# Mutations in a minibinder modelled against transcription elongation factor GreA

The surface that the binder covers on GreA, a transcription elongation factor from a Thermoleophilia bacterium, spans charged helices, a proline-containing loop and neighbouring strands that mix acidic and nonpolar side chains. The binder has 67 residues and three helices.

Target sequence: MQNDTLLTPEGLEALRTELEELQSKRPAMAAKIKSARELGDLKENAEYHAAKEEQGFLETRIKVIENQLRTAKVVEVTSSDRVTVGSTVVVREAGGPEETWTVTGTAEADPLENKVSYESPIGSALMDASVGDTVEVQLPRGTMHLELVKID

Starting binder sequence: MSFERKKRLIEEVVELASDFFRPISKAELEAHYFAALMDKSEDESERILLSLLEKYRKRNARVEANQ

Computed backbone of the complex, before any changes:
Amino acid sequence: MQNDTLLTPEGLEALRTELEELQSKRPAMAAKIKSARELGDLKENAEYHAAKEEQGFLETRIKVIENQLRTAKVVEVTSSDRVTVGSTVVVREAGGPEETWTVTGTAEADPLENKVSYESPIGSALMDASVGDTVEVQLPRGTMHLELVKID
Amino acid sequence: MSFERKKRLIEEVVELASDFFRPISKAELEAHYFAALMDKSEDESERILLSLLEKYRKRNARVEANQ
């Protein structure tokens, strides 16, 4: 069970910035819902239902960030010849392309930026690896083999 | 792109990608994608989501080939 949220100093500040930005969107979201409600029959009002769902996603992300900040434990990023939390690596998947991944704390995971938690299948397989190692990532549907090409 | 199509695309991405981002739940991952795309245009959001779908479809196919 994960009780602490591991973050780099940069990750902590990024979460604070994201939280402030998302909180600043609350008034516009409320206005959007109010405007959609005024368009007529709520049962048939697709705009109202879409706005309510969007509000739900906004509030969910805010709640996740708030919890991460409440449980944050800051760790230092150090240069290393082995993969650690905070490392950015270039890997080559067998049968696939080279990709750049960053192994992060749980809170810093970012699906749009190839940032994975050290607890994730990819992150955990890469921990402590050295350049030239091939690691096996166990996934429900099979395996993925990654060659560690470079540690930045 | 309509909200319904955006939601459908995000749900498809989440379904294909979620195993790679454990322990993040599918619900948290979905909210993350929605939040990250809120400031992007509908065209840019669609382009990003379609690119992610292609990426994860190919990755999952390679993963299955290795089992």

All structures are models, and every gain, loss or tie in binding is a computed judgement rather than a measurement. Each mutant is compared with the parent, the best design up to that point. Mutated positions always belong to the binder.

## 1. Positions 29, 30 and 31

Three mutations in helix 2, L to E at position 29, E to R at 30 and A to R at 31, are together expected to hurt. The leucine rests on target P111, which the glutamate hardly reaches, and position 30 loses its contact with target F57. The arginine at 31 still meets target F57 and T60. Placing charge where a leucine covers a nonpolar proline is one plausible cost.

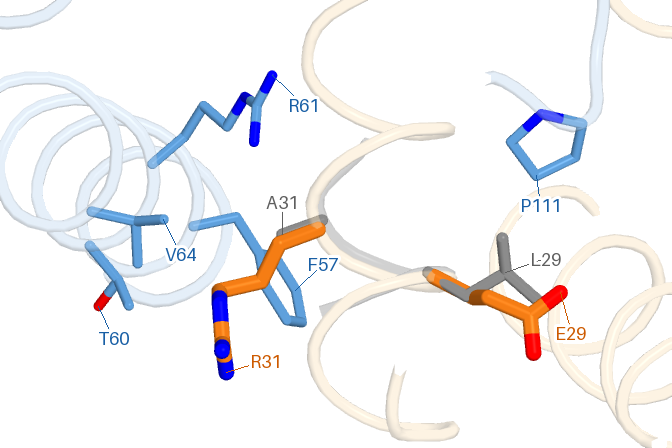
A to R at 31 and L to E at 29 beside target F57, T60, R61, V64 and P111, with old side chains gray, new ones orange and target residues blue. Dashes in these pictures mark polar contacts in a single prediction; the text follows the consensus of the predictions, so the two can differ.

## 2. Positions 3, 29 and 60

A mutant with F to S at position 3, L to F at 29 and N to H at 60 scores below the parent. In helix 1, the phenylalanine lies against target A50 and E53, whereas the small serine only grazes that helix. Position 29 keeps target P111, and the histidine in helix 3 adds a hydrogen bond to target R141. Losing the ring at 3 may outweigh this gain.

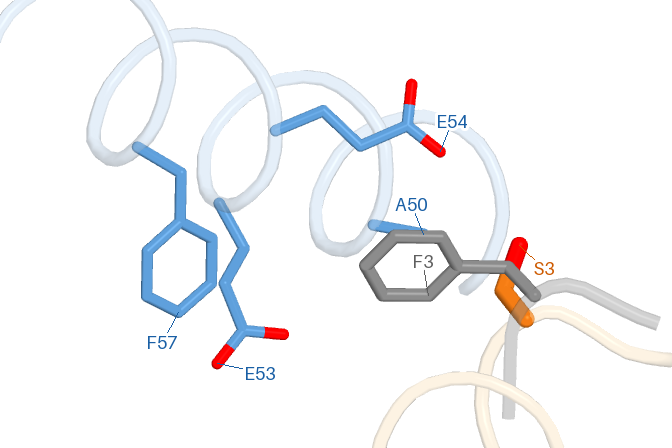
F to S at 3 beside target A50, E53, E54 and F57.

## 3. Positions 38, 63 and 67

For M to R at position 38, V to T at 63 and Q to E at 67, the predicted effect is negative. The arginine in helix 2 pairs with target E54 but brings positive charge near target K25, which the methionine simply leans on. In helix 3, the more polar threonine gives up the valine's contacts with target L139, R141 and M144, lying on G142 and T143. The terminal glutamate touches target G142. Repulsion and lost nonpolar contact could both contribute.

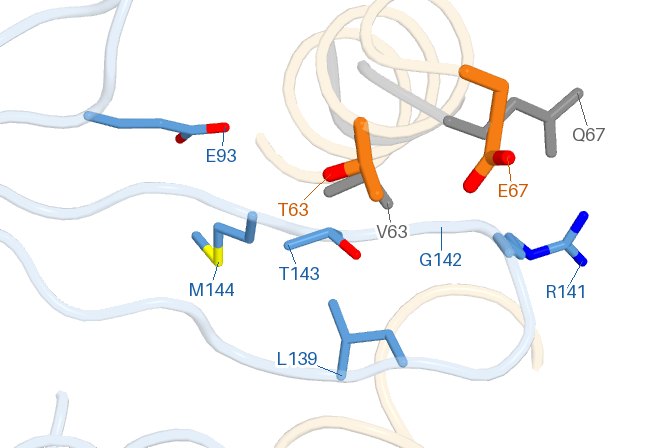
V to T at 63 and Q to E at 67 beside target L139, R141, G142, T143 and M144.

## 4. Positions 34, 62 and 67

Combining F to D at position 34, R to L at 62 and Q to P at 67 gives a mutant that comes out behind in the prediction. The aspartate in helix 2 still meets target F57, but offers a charge in place of a ring. In helix 3, leucine cannot keep the arginine's salt bridge to target E93 and no longer reaches G95 or G96. Either loss could matter, while position 67 remains peripheral.

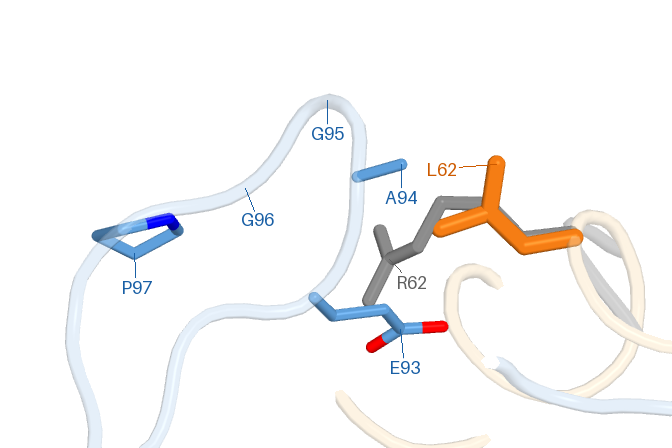
R to L at 62 beside target E93, A94, G95, G96 and P97.

## 5. Positions 3 and 60

With F to L at position 3 and N to E at 60, the mutant scores far below the parent. The leucine keeps target A50 but trades E53 for E54. The glutamate gains a salt bridge to target R141, while binder V63 slips off target L139. A new charge pair thus guarantees nothing, though the contacts do not explain so large a drop.

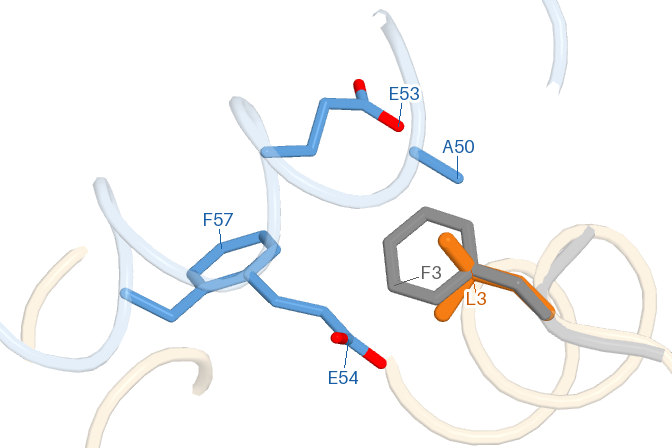
F to L at 3 beside target A50, E53, E54 and F57.

## 6. Positions 31, 62 and 67

The mutant carrying A to Q at position 31, R to M at 62 and Q to L at 67 is inferior by the score. Position 31 retains target F57 and T60, and 67 stays at the fringe. Methionine, long but uncharged, loses the salt bridge to target E93 and only brushes the strand. Together with mutant 4, this suggests that position 62 benefits from positive charge.

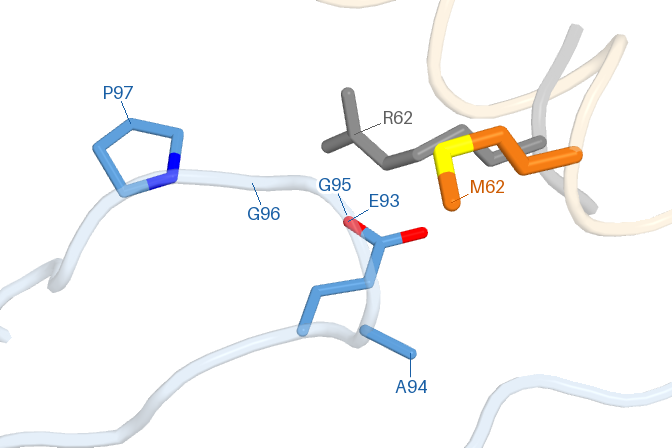
R to M at 62 beside target E93, A94, G95, G96 and P97.

## 7. Positions 35 and 59

The pair A to Q at position 35 and R to I at 59 is expected to hurt. In helix 2, glutamine extends the alanine's contact with target R61 to L22 and L58, although binder H32 parts from R61. In helix 3, the arginine pairs with target E99 and lies across W101 and M144; the short, neutral isoleucine retains only a faint touch on M144. That loss is a likely contributor.

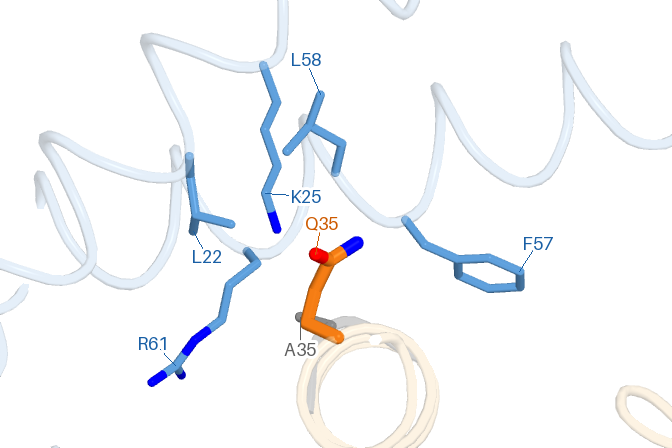
A to Q at 35 beside target L22, K25, F57, L58 and R61.

## 8. Positions 3, 28 and 56

Changing F to M at position 3, E to R at 28 and Y to F at 56 leaves the design behind in the prediction. Of the phenylalanine's partners, methionine keeps target A50 but not E53. Position 28, in helix 2, meets target V64 with either charge, and 56, in helix 3, loses a marginal contact with target W101. The result again fits a preference for a ring at 3, without isolating it.

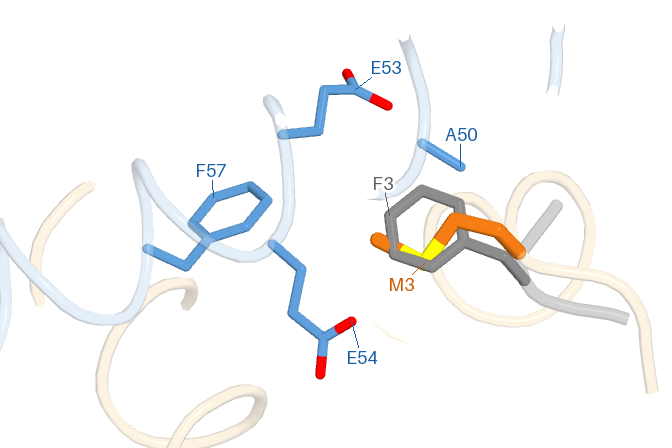
F to M at 3 beside target A50, E53, E54 and F57.

## 9. Positions 16, 39 and 52

L to Q at position 16, D to Y at 39 and L to I at 52 leave the prediction essentially unchanged, and the parent is retained. Positions 16 (helix 1) and 52 (helix 3) only skim target R141 and L112, respectively, before and after. In the loop following helix 2, tyrosine replaces a salt bridge to target K25 with packing against that lysine, so the charge pair appears replaceable.

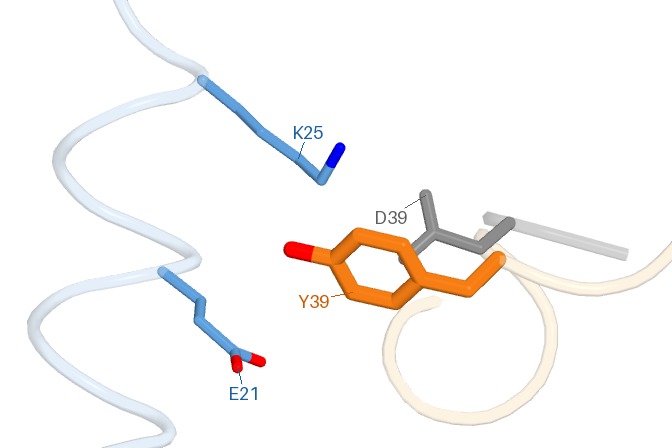
D to Y at 39 beside target E21 and K25.

## 10. Positions 52 and 63

A mutant with L to I at position 52 and V to I at 63 scores level with the parent, which stays in place. Position 52 still hardly reaches target L112. The isoleucine at 63 loses target L139 but keeps R141, G142 and M144. Unlike threonine, it preserves the valine's nonpolar character, which may explain the tolerance.

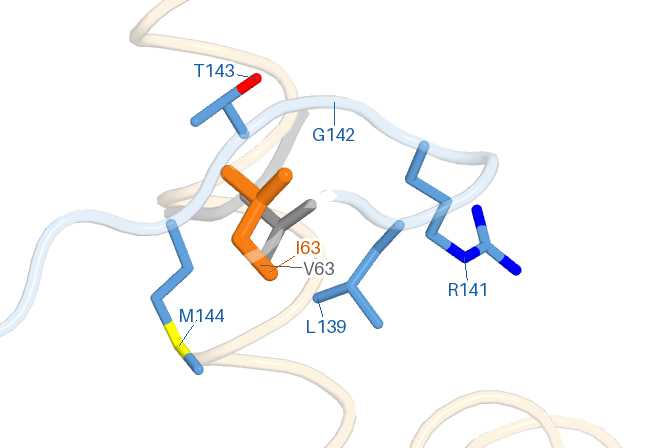
V to I at 63 beside target L139, R141, G142, T143 and M144.

## 11. Positions 3, 28 and 59

The predicted effect of F to L at position 3, E to D at 28 and R to E at 59 is negative. Leucine again shifts from target E53 to E54, and position 28 stays on target V64. The glutamate at 59 keeps target M144, but a salt bridge gives way to like charges facing each other at target E93 and E99, a probable penalty.

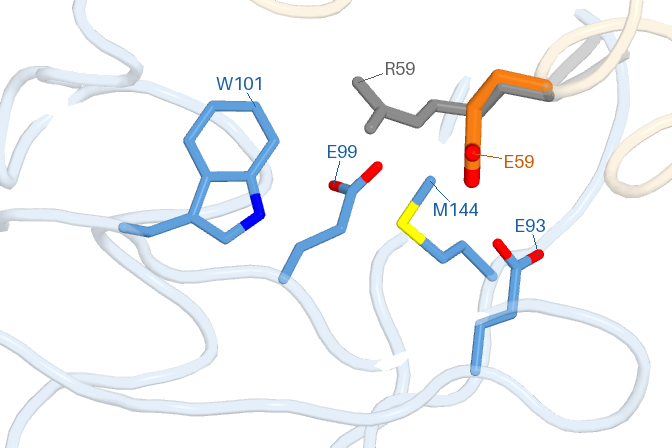
R to E at 59 beside target E93, E99, W101 and M144.

## 12. Positions 30 and 32

With E to Q at position 30 and H to F at 32, both in helix 2, the mutant comes out ahead in the prediction and becomes the parent. Glutamine preserves the contact with target F57. Phenylalanine gives up the histidine's hydrogen bond to target R61, but still lies against R61, D110 and P111 and now reaches L112, as does binder L52. Fuller nonpolar coverage of this loop is a reasonable explanation, although the mutations are not tested separately.

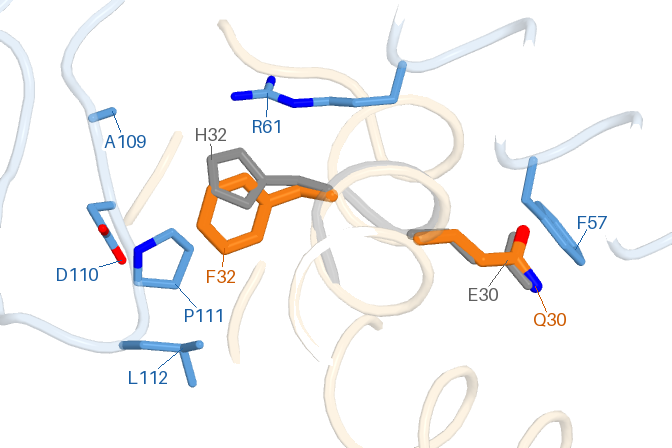
H to F at 32 and E to Q at 30 beside target F57, R61, D110, P111 and L112.

## 13. Positions 3, 22 and 33

Adding F to Y at position 3, R to Q at 22 and Y to F at 33 is expected to help, and all three pass into the new parent. Tyrosine keeps the ring against target A50, E53 and E54 and adds a hydrogen bond to E53. Position 22, in the loop after helix 1, loosens from target P121, while binder P23 and I24 settle on target T106. In helix 2, position 33 holds target P111 and L112 without its hydroxyl. The new hydrogen bond may contribute, but the credit cannot be apportioned.

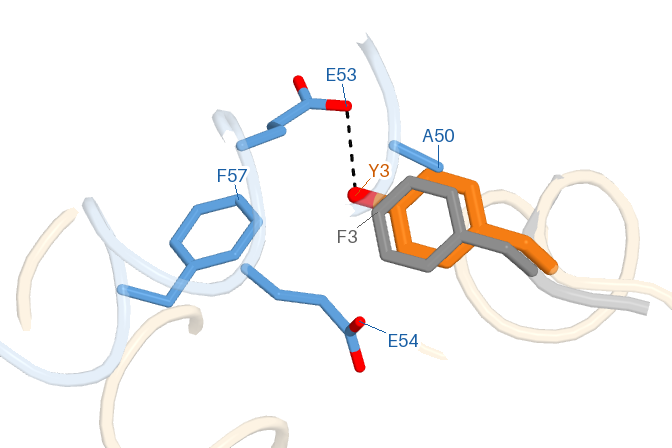
F to Y at 3 beside target A50, E53, E54 and F57.

## 14. Positions 17 and 60

A to V at position 17 and N to V at 60 make no appreciable difference to the prediction and are not kept. The valine in helix 1 reaches target P111, which the alanine does not, and the one at 60 sits more closely on target R141. Binder L29 loses P111, however, so the changes may offset one another.

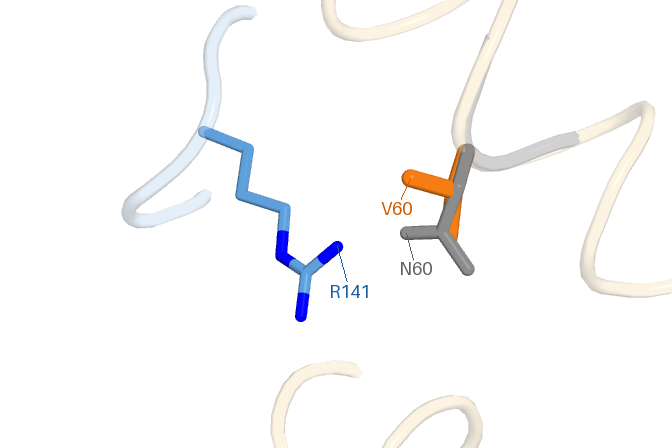
N to V at 60 beside target R141.

## 15. Positions 22 and 34

The mutant with Q to L at position 22 and F to G at 34 is far inferior by the score. Either residue at 22 only skirts target E119, S120 and P121. Glycine removes the ring that lies on target F57, and binder P23, L29 and M38 also lose contacts. Loss of aromatic packing is the likelier cause, in keeping with mutant 4, and glycine may also destabilize helix 2.

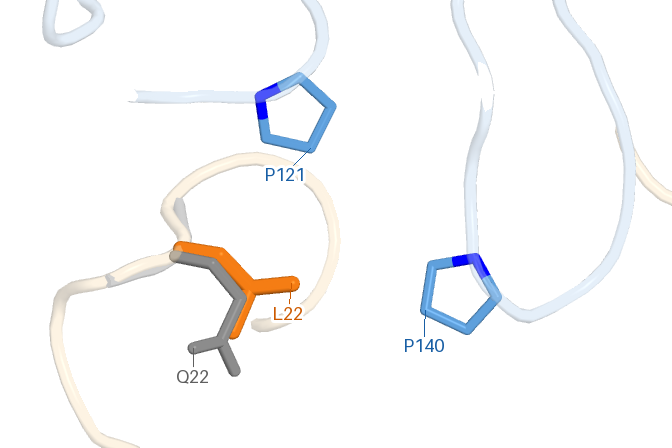
Q to L at 22 beside target P121 and P140.

## 16. Positions 39, 45 and 54

D to G at position 39, S to Q at 45 and E to K at 54 score below the parent. The latter two positions, in helix 3, have no persistent target contact before or after. Glycine drops the salt bridge to target K25 and, unlike the tyrosine of mutant 9, puts nothing in its place. This may matter, though indirect effects are also possible.

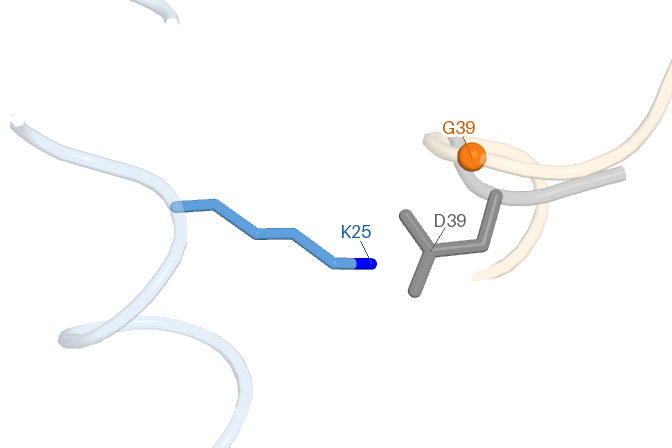
D to G at 39 beside target K25.

## 17. Positions 17, 46 and 59

For A to V at position 17, E to R at 46 and R to K at 59, the predicted effect is neutral, so the parent stands. Neither 17 nor 46 (helix 3) holds a target contact here. Lysine keeps the arginine's salt bridges to target E93 and E99 while losing its packing on W101 and M144. Set beside the isoleucine and glutamate mutants, this points to positive charge as the main requirement at 59.

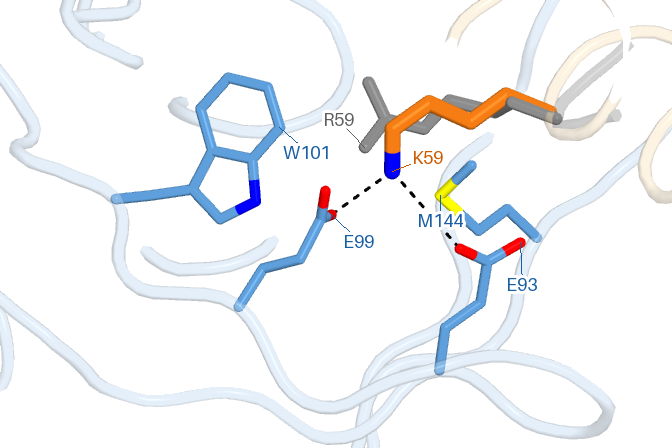
R to K at 59 beside target E93, E99, W101 and M144.

## 18. Positions 42 and 45

E to A at position 42 and S to Q at 45 tie with the parent in the prediction and are not adopted. Both lie early in helix 3, clear of the target, which probably explains their small effect, even though binder V63 and N66 lose contacts with target T143.

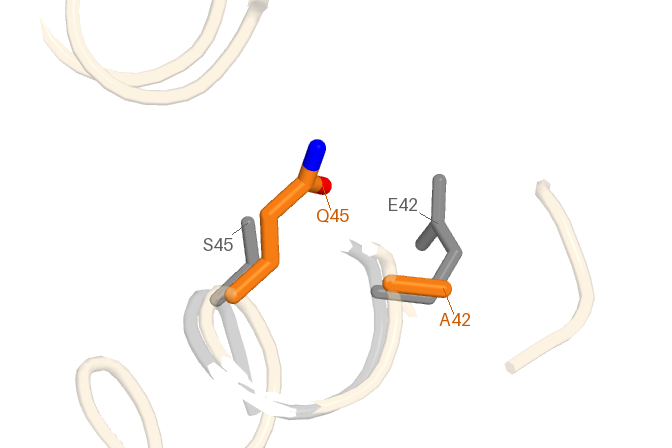
E to A at 42 and S to Q at 45, with no target residue near enough to be drawn.

## The resulting design and what the predictions favor

The best design is mutant 13, which scores far above the start and has a confidently predicted interface. It carries F to Y at position 3, R to Q at 22, E to Q at 30, H to F at 32 and Y to F at 33.

Final binder sequence: MSYERKKRLIEEVVELASDFFQPISKAELQAFFFAALMDKSEDESERILLSLLEKYRKRNARVEANQ

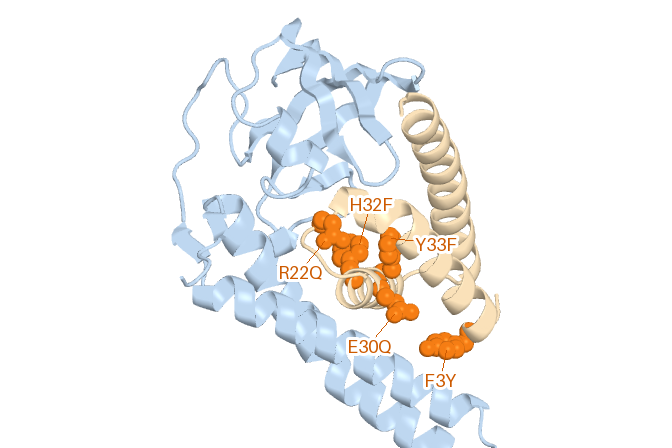
The whole final complex, with the target pale blue, the binder pale orange and side chains that differ from the start as orange spheres.

Because every mutant combines changes, preferences at single positions remain inferences. The predictions favor a nonpolar face on helix 2, with phenylalanines at 32 and 33 over target P111 and L112, leucine at 29 on P111, and a ring at 34 against target F57. Position 3 is best served by an aromatic residue along target A50 and E53, with tyrosine adding a hydrogen bond. Helix 3 fares best with positive charge at 59 and 62, facing target E93 and E99, and valine or isoleucine at 63 near target M144. At 39, either aspartate or tyrosine can engage target K25.

The predictions disfavor mutants that remove the rings at 3 or 34, neutralize 59 or 62, reverse the charge at 59, or put glycine at 39. Charge at 29 and a polar residue at 63 also warrant caution, and added polar contacts with target R141 do not rescue the mutants that make them.